# A minibinder against a CTLH domain-containing protein

The surface covered by the binder was a largely helical face of a CTLH domain-containing protein from Mucoraceae. It mixed hydrophobic side chains with polar and positively charged ones, and the 70-residue minibinder lay against it with helices 1 and 3. All structures and binding outcomes here were computed, and none was measured.

Target sequence: MQSESQWALLDARKSLINAIEQGDIVLAFDLIKKHFPILAAQDLIPNGIPPPNNRLEVAELQDVLFQLKCQRFVEIIRTSSSTIEAIRYAQTHLKPINSRSKEQVKEVTALIAYADPRQSQSSHLLGQDRREQLAERVDRVLLGMSMLK

Starting binder: MSEEEKKRIRKLQRELKAIVRFFAGLQNEDEEDKKARRKALRLISNNDDADELFAILKSYMLGIIEKHSQ

In silico complex, binder last:
Amino acid sequence: MQSESQWALLDARKSLINAIEQGDIVLAFDLIKKHFPILAAQDLIPNGIPPPNNRLEVAELQDVLFQLKCQRFVEIIRTSSSTIEAIRYAQTHLKPINSRSKEQVKEVTALIAYADPRQSQSSHLLGQDRREQLAERVDRVLLGMSMLK
Amino acid sequence: MSEEEKKRIRKLQRELKAIVRFFAGLQNEDEEDKKARRKALRLISNNDDADELFAILKSYMLGIIEKHSQ
């Protein structure tokens, strides 16, 4: 009987979605590392080694994780009084792995250039709907992973 | 200027030059862009005022963003 294990995963999934919707991306990554190791492992695939199995599914998982990293940057911009904190985060964590991630990094780092990020071309990234769209995307990925066992 | 302040400014200069290079690596630079990058790096190296250093960075980034947002 796996009902207690499935309840624990449903609780972890709910906590993860809530964390993303509240902008607590640090907690979101902690929950992923603790409860969804297959997803967490996609962040560690070395450059230059092709992903195993279905490349489209792996690429989607990697893109979701990278989107979470980009959301963390946006939350640093939203909450930090210091531009340098956001700069340091980007240099450490926002290294593009493909052309899509490169465009994502361009979009979020543009927020650095403005005294008021709400006046930037990227101001739409500051909205609650972006947090909710990302949470929905993560939720779909986790559901797909569970069904495809 | 105190030695501590000089250290802070040198560290800031290094960090801002690193972000200029990072941001440049996101672009498909033409020759005009490379010239802008080199100018920004020179201005950062030759300025010891923190507010001006951030202004140099932001001016460089805005120039690139506006050019490539078409």

At the start, binder helix 1 ran from the target's I84 and R88, past Q91, to P96, V105 and K106. Helix 3 met the target's T83, A110 and the stretch from I112 to Y114. Each variant carried substitutions in the binder and was compared with the current lead, the best design up to that point.

## Around the target's R88 and I112

The binder was altered by K11→L and K58→R, and its predicted grip on the target tightened. K11 had placed a positive charge near the target's R88, which the neutral leucine only grazed. K58 had rested on the target's A113, whereas arginine also reached Y114 and A115 and hydrogen-bonded to T83 and the I112 backbone. Less repulsion and a longer reach may both have helped, and both substitutions were carried forward.

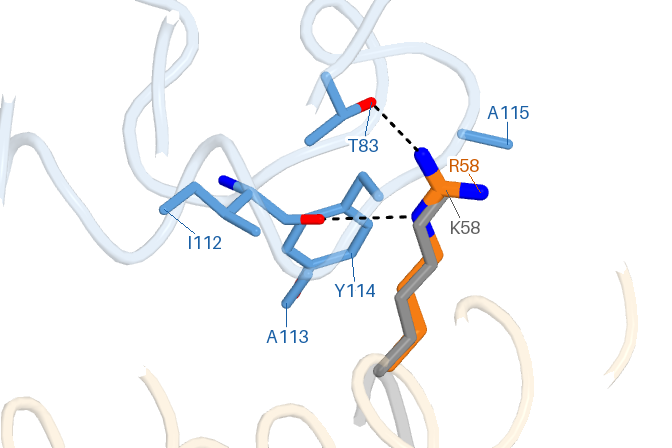
K58→R beside target T83 and I112 to A115, with the old side chain gray, the new one orange and target residues blue, as in all close-ups. The close-ups each come from a single predicted structure, whose polar contacts are dashed; the text follows the consensus of the predictions, so the two can differ.

Predicted affinity following E15→M and L57→R turned out far lower. Methionine gained contact with the target's I87 and Q91 but gave up E15's salt bridge to R88. R57 bonded to the target's T83 and I112 backbone, while the binder's R58 lost its own bond to I112. The missing charge pair or competition between neighbouring arginines could have been responsible.

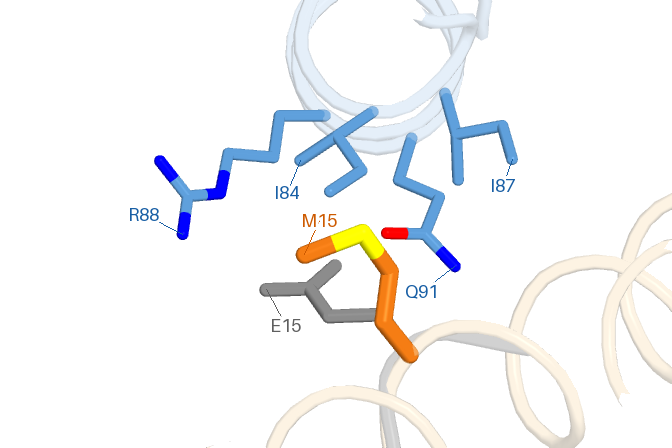
E15→M with target I84, I87, R88 and Q91.

## The K106 patch and the contacts of helix 3

The L26→Q variant looked, frankly, like a long step backward in predicted binding. Leucine had nestled against the target's P96, V105 and K106, and with glutamine the binder could not be placed reliably. A polar amide was probably a poor match for this patch, where even lysine offers a nonpolar stem.

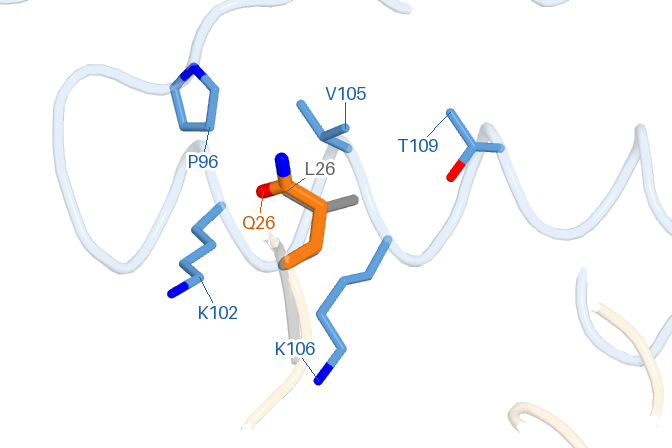
L26→Q with target P96, K102, V105, K106 and T109.

The thing to know about A18→S with Q27→Y was that it strengthened the predicted interaction. Alanine had only brushed the target's Q91, but the serine hydroxyl allowed a hydrogen bond. Tyrosine lay against the target's K106, which glutamine had scarcely reached, and the binder's F23 gained contact with target T109. The credit could not be divided, and both substitutions joined the current lead.

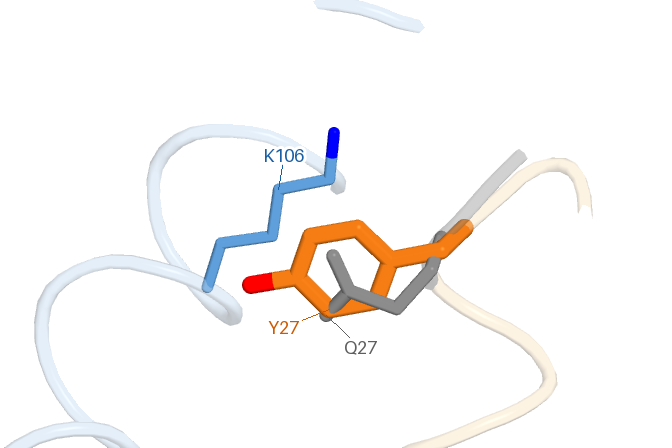
Q27→Y with target K106.

When L57→R and M61→P were introduced into the current lead, predicted binding was greatly weakened. R57 again bonded to the target's T83 and I112 backbone, while proline kept methionine's contact with A113 but not I112. The binder moved, breaking the links from its E15 to R88 and from its S18 to Q91. Proline may have distorted helix 3, although L57→R had now featured in both this large loss and an earlier one.

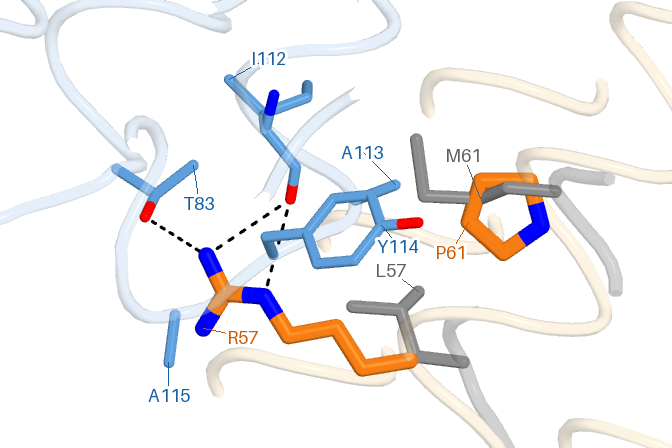
L57→R and M61→P, with the old binder laid onto the new pose, beside target T83 and I112 to A115.

Pairing L26→D with F54→T gave a large loss of predicted affinity. The original residues had covered the target's P96, V105 and K106 patch and its T83, respectively, and no trustworthy binding arrangement emerged without them. Aspartate on a nonpolar patch was a likely cause, though the smaller threonine may have contributed.

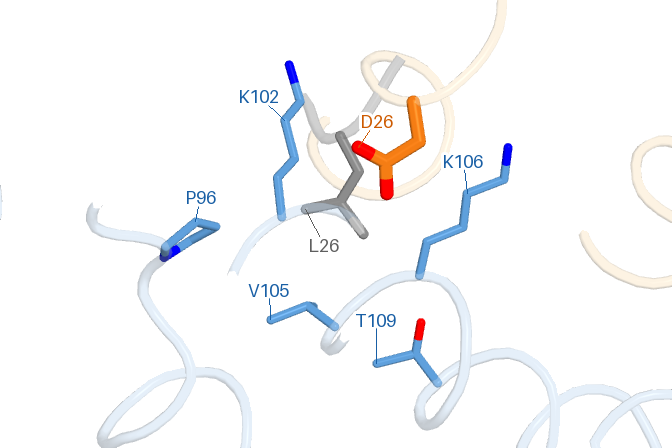
L26→D with target P96, K102, V105, K106 and T109.

## From I84 across the hydrophobic face

The binder was altered by L12→F, which loosened its predicted grip. The ring made fuller contact with the target's I84 than leucine had, and the binder's S18 gained a backbone hydrogen bond to target Q91. These contacts did not explain the decline.

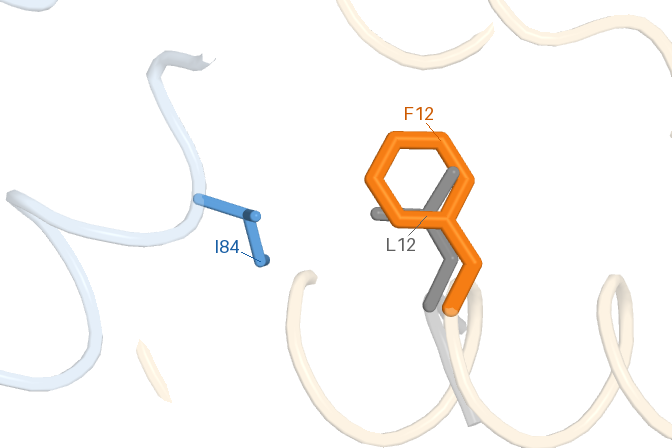
L12→F with target I84.

Computed affinity following R58→S and M61→I turned out much lower. Serine held none of arginine's contacts with the target's I112 to A115, and isoleucine kept I112 but lost A113. Farther away, the binder's F22 left target L94 and V105. The shorter side chains apparently unsettled both helices.

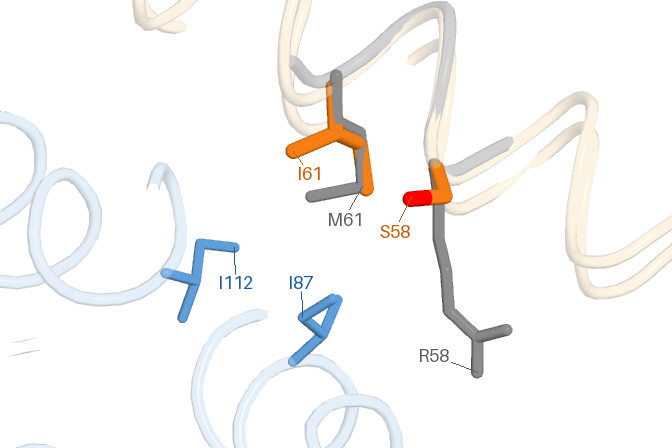
R58→S and M61→I, with the old binder laid onto the new pose, beside target I87 and I112.

The variant with L26→E and Y27→R looked like a major setback for predicted binding. Both original residues had leaned on the target's K106, and the new complex could not be modelled with confidence. Glutamate might have been expected to suit a nearby lysine, but every polar replacement of L26 so far had accompanied this result. Arginine may also have repelled K106.

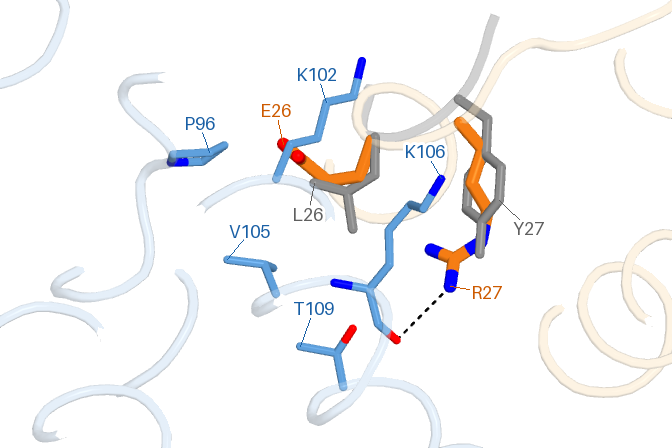
L26→E and Y27→R with target P96, K102, V105, K106 and T109.

The combination of L16→W and I19→L weakened the predicted interaction. Tryptophan pressed against the target's I84 and I87, which L16 had only skimmed, but the binder's E15 lost contact with I84. L19 retained target I87 and let go of Q91. The added bulk may have displaced useful contacts, though neither substitution was tested alone.

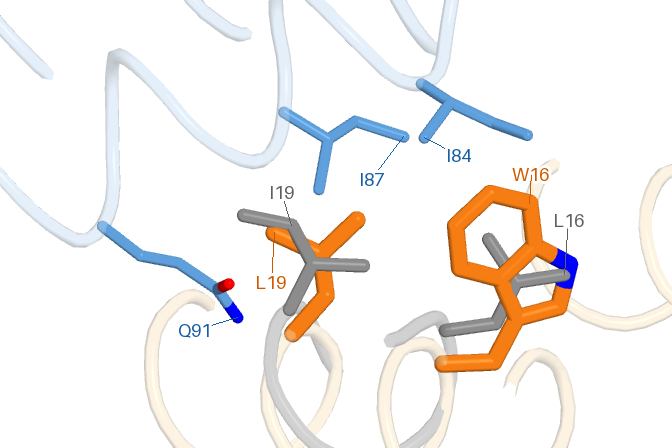
I19→L and L16→W with target I84, I87 and Q91.

## The Q91, L94 and V105 cluster and its neighbours

When F22→I was introduced into the current lead, predicted binding weakened. Phenylalanine had spanned the target's Q91, L94, K95 and V105, whereas isoleucine reached only Q91. New contacts from the binder's E15 and S18 to Q91 did not appear to make up for the broad ring.

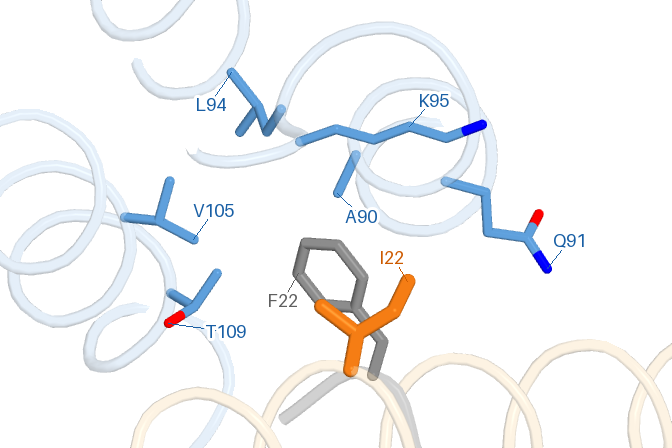
F22→I with target A90, Q91, L94, K95, V105 and T109.

Combining F22→L with R58→K brought a loss of predicted affinity. Leucine made only glancing contact where the ring had sat. Lysine kept the target's A113 but lost Y114, A115 and the bond to the I112 backbone, and the binder's S18 no longer bonded to target Q91. Both replacements probably covered too little surface.

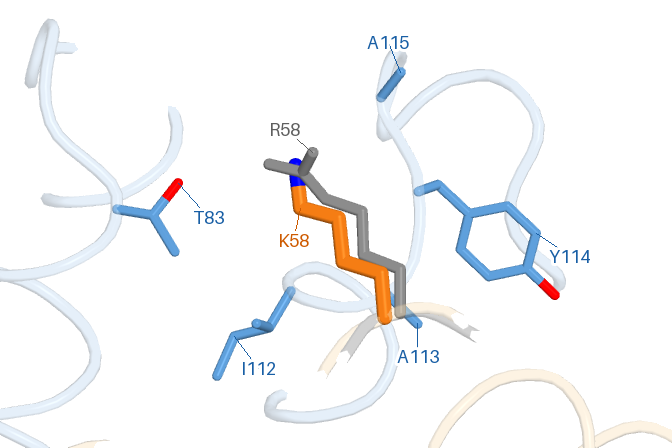
R58→K with target T83 and I112 to A115.

The binder was altered by L16→M and Y27→F, and its modelled grip loosened. Methionine lost even leucine's faint contact with the target's I84 and I87, while phenylalanine lay against K106 as tyrosine had. Such small contact changes left the cause unclear.

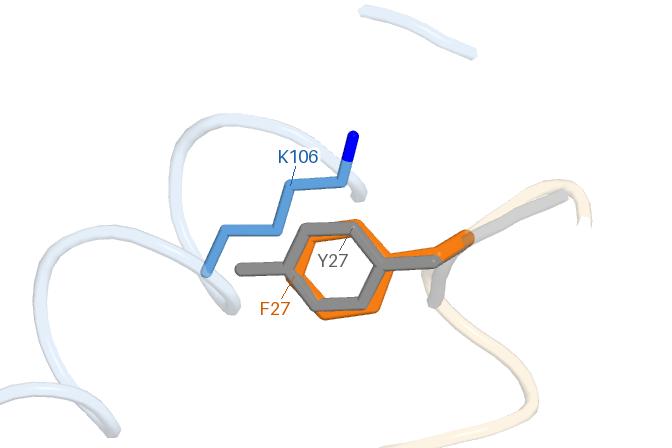
Y27→F with target K106.

## From T83 and I87 toward I112

Predicted affinity following F54→W turned out essentially unchanged, so phenylalanine stayed. The larger ring extended from the target's T83 to I84 and I87, while the binder's I19 lost contact with target Q91. The gain and loss may have cancelled.

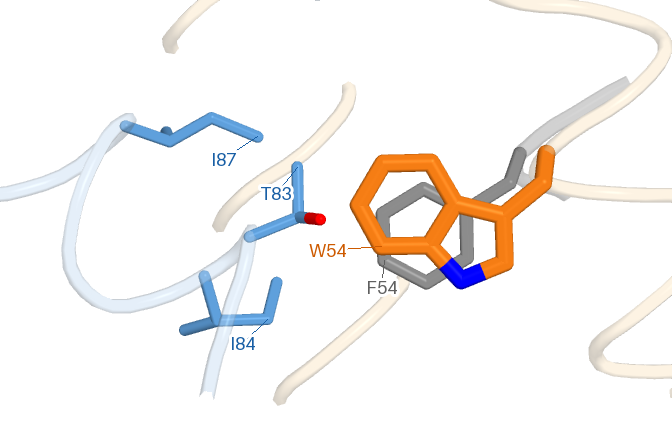
F54→W with target T83, I84 and I87.

The R58→D variant looked markedly worse in predicted binding. Aspartate made no lasting contact where arginine had spanned the target's I112 to A115, and the binder's F22 again slipped off L94 and V105. This single substitution showed that position 58 mattered in itself. A short acid can neither match arginine's reach nor donate a hydrogen bond to a backbone carbonyl.

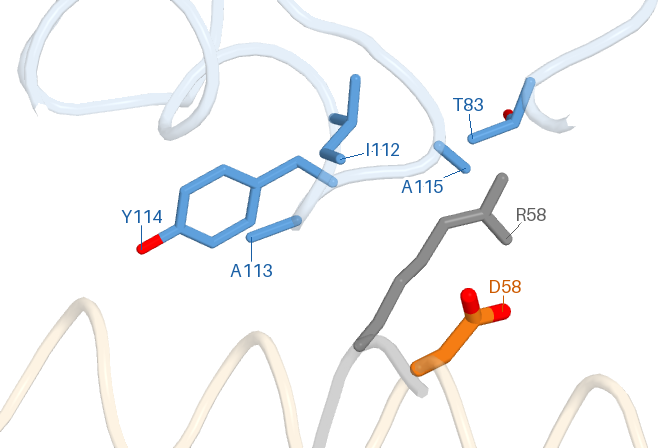
R58→D with target T83 and I112 to A115.

The thing to know about I19→F was that it strengthened the predicted interaction. Phenylalanine kept isoleucine's contacts with the target's I87 and Q91, extended to T109 and I112, and added a backbone hydrogen bond to Q91. The ring seemed to fill space between the target's helices that isoleucine and leucine had left open. This variant became the current lead.

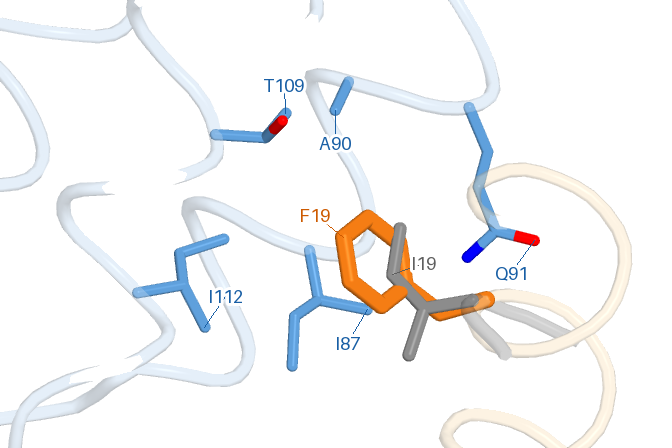
I19→F with target I87, A90, Q91, T109 and I112.

When Y27→F and L57→I were introduced, predicted binding was left about the same, and neither was kept. F27 still rested on the target's K106, and I57, like leucine, only skimmed I87 and I112. The binder's R58 gained a hydrogen bond to target T83 as F19 lost T109. The tyrosine hydroxyl therefore seemed dispensable, pointing tentatively to L16→M in the earlier decline.

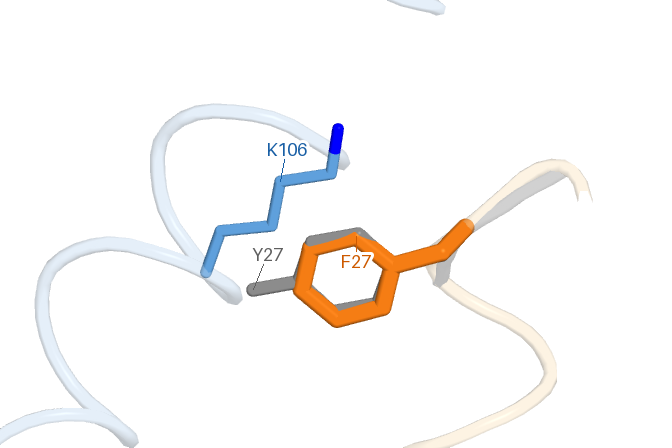
Y27→F with target K106.

## The whole interface

The best design carried K11→L, A18→S, I19→F, Q27→Y and K58→R. It was predicted to bind far better than the starting binder, with a confidently modelled interface.

Final binder: MSEEEKKRIRLLQRELKSFVRFFAGLYNEDEEDKKARRKALRLISNNDDADELFAILRSYMLGIIEKHSQ

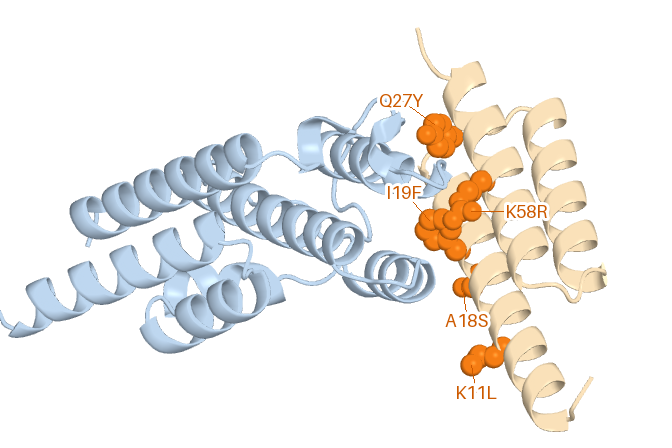
The final complex, with the target pale blue, the binder pale orange and side chains that differ from the start as orange spheres.

The predictions favored a hydrophobic core on binder helix 1: phenylalanine at 19 between the target's I87 and I112, phenylalanine at 22 over L94 and V105, and leucine at 26 against P96, V105 and K106. On helix 3 they favored a long arginine at 58 along the target's A113 to A115, although its hydrogen bonds varied between models. Either phenylalanine or tryptophan served at 54.

Less certainly, because the evidence came from paired substitutions, they favored a neutral binder residue at 11 and glutamate at 15 near the target's R88, serine at 18 beside Q91, an aromatic ring at 27 on K106, and methionine at 61 over I112 and A113.

They disfavored polar or acidic residues at binder position 26, smaller aliphatic residues at 22, short side chains at 58 and phenylalanine at 12. Variants with tryptophan at 16, arginine at 57 or proline at 61 were also best avoided. Added contact alone was an unreliable guide to predicted binding on this surface.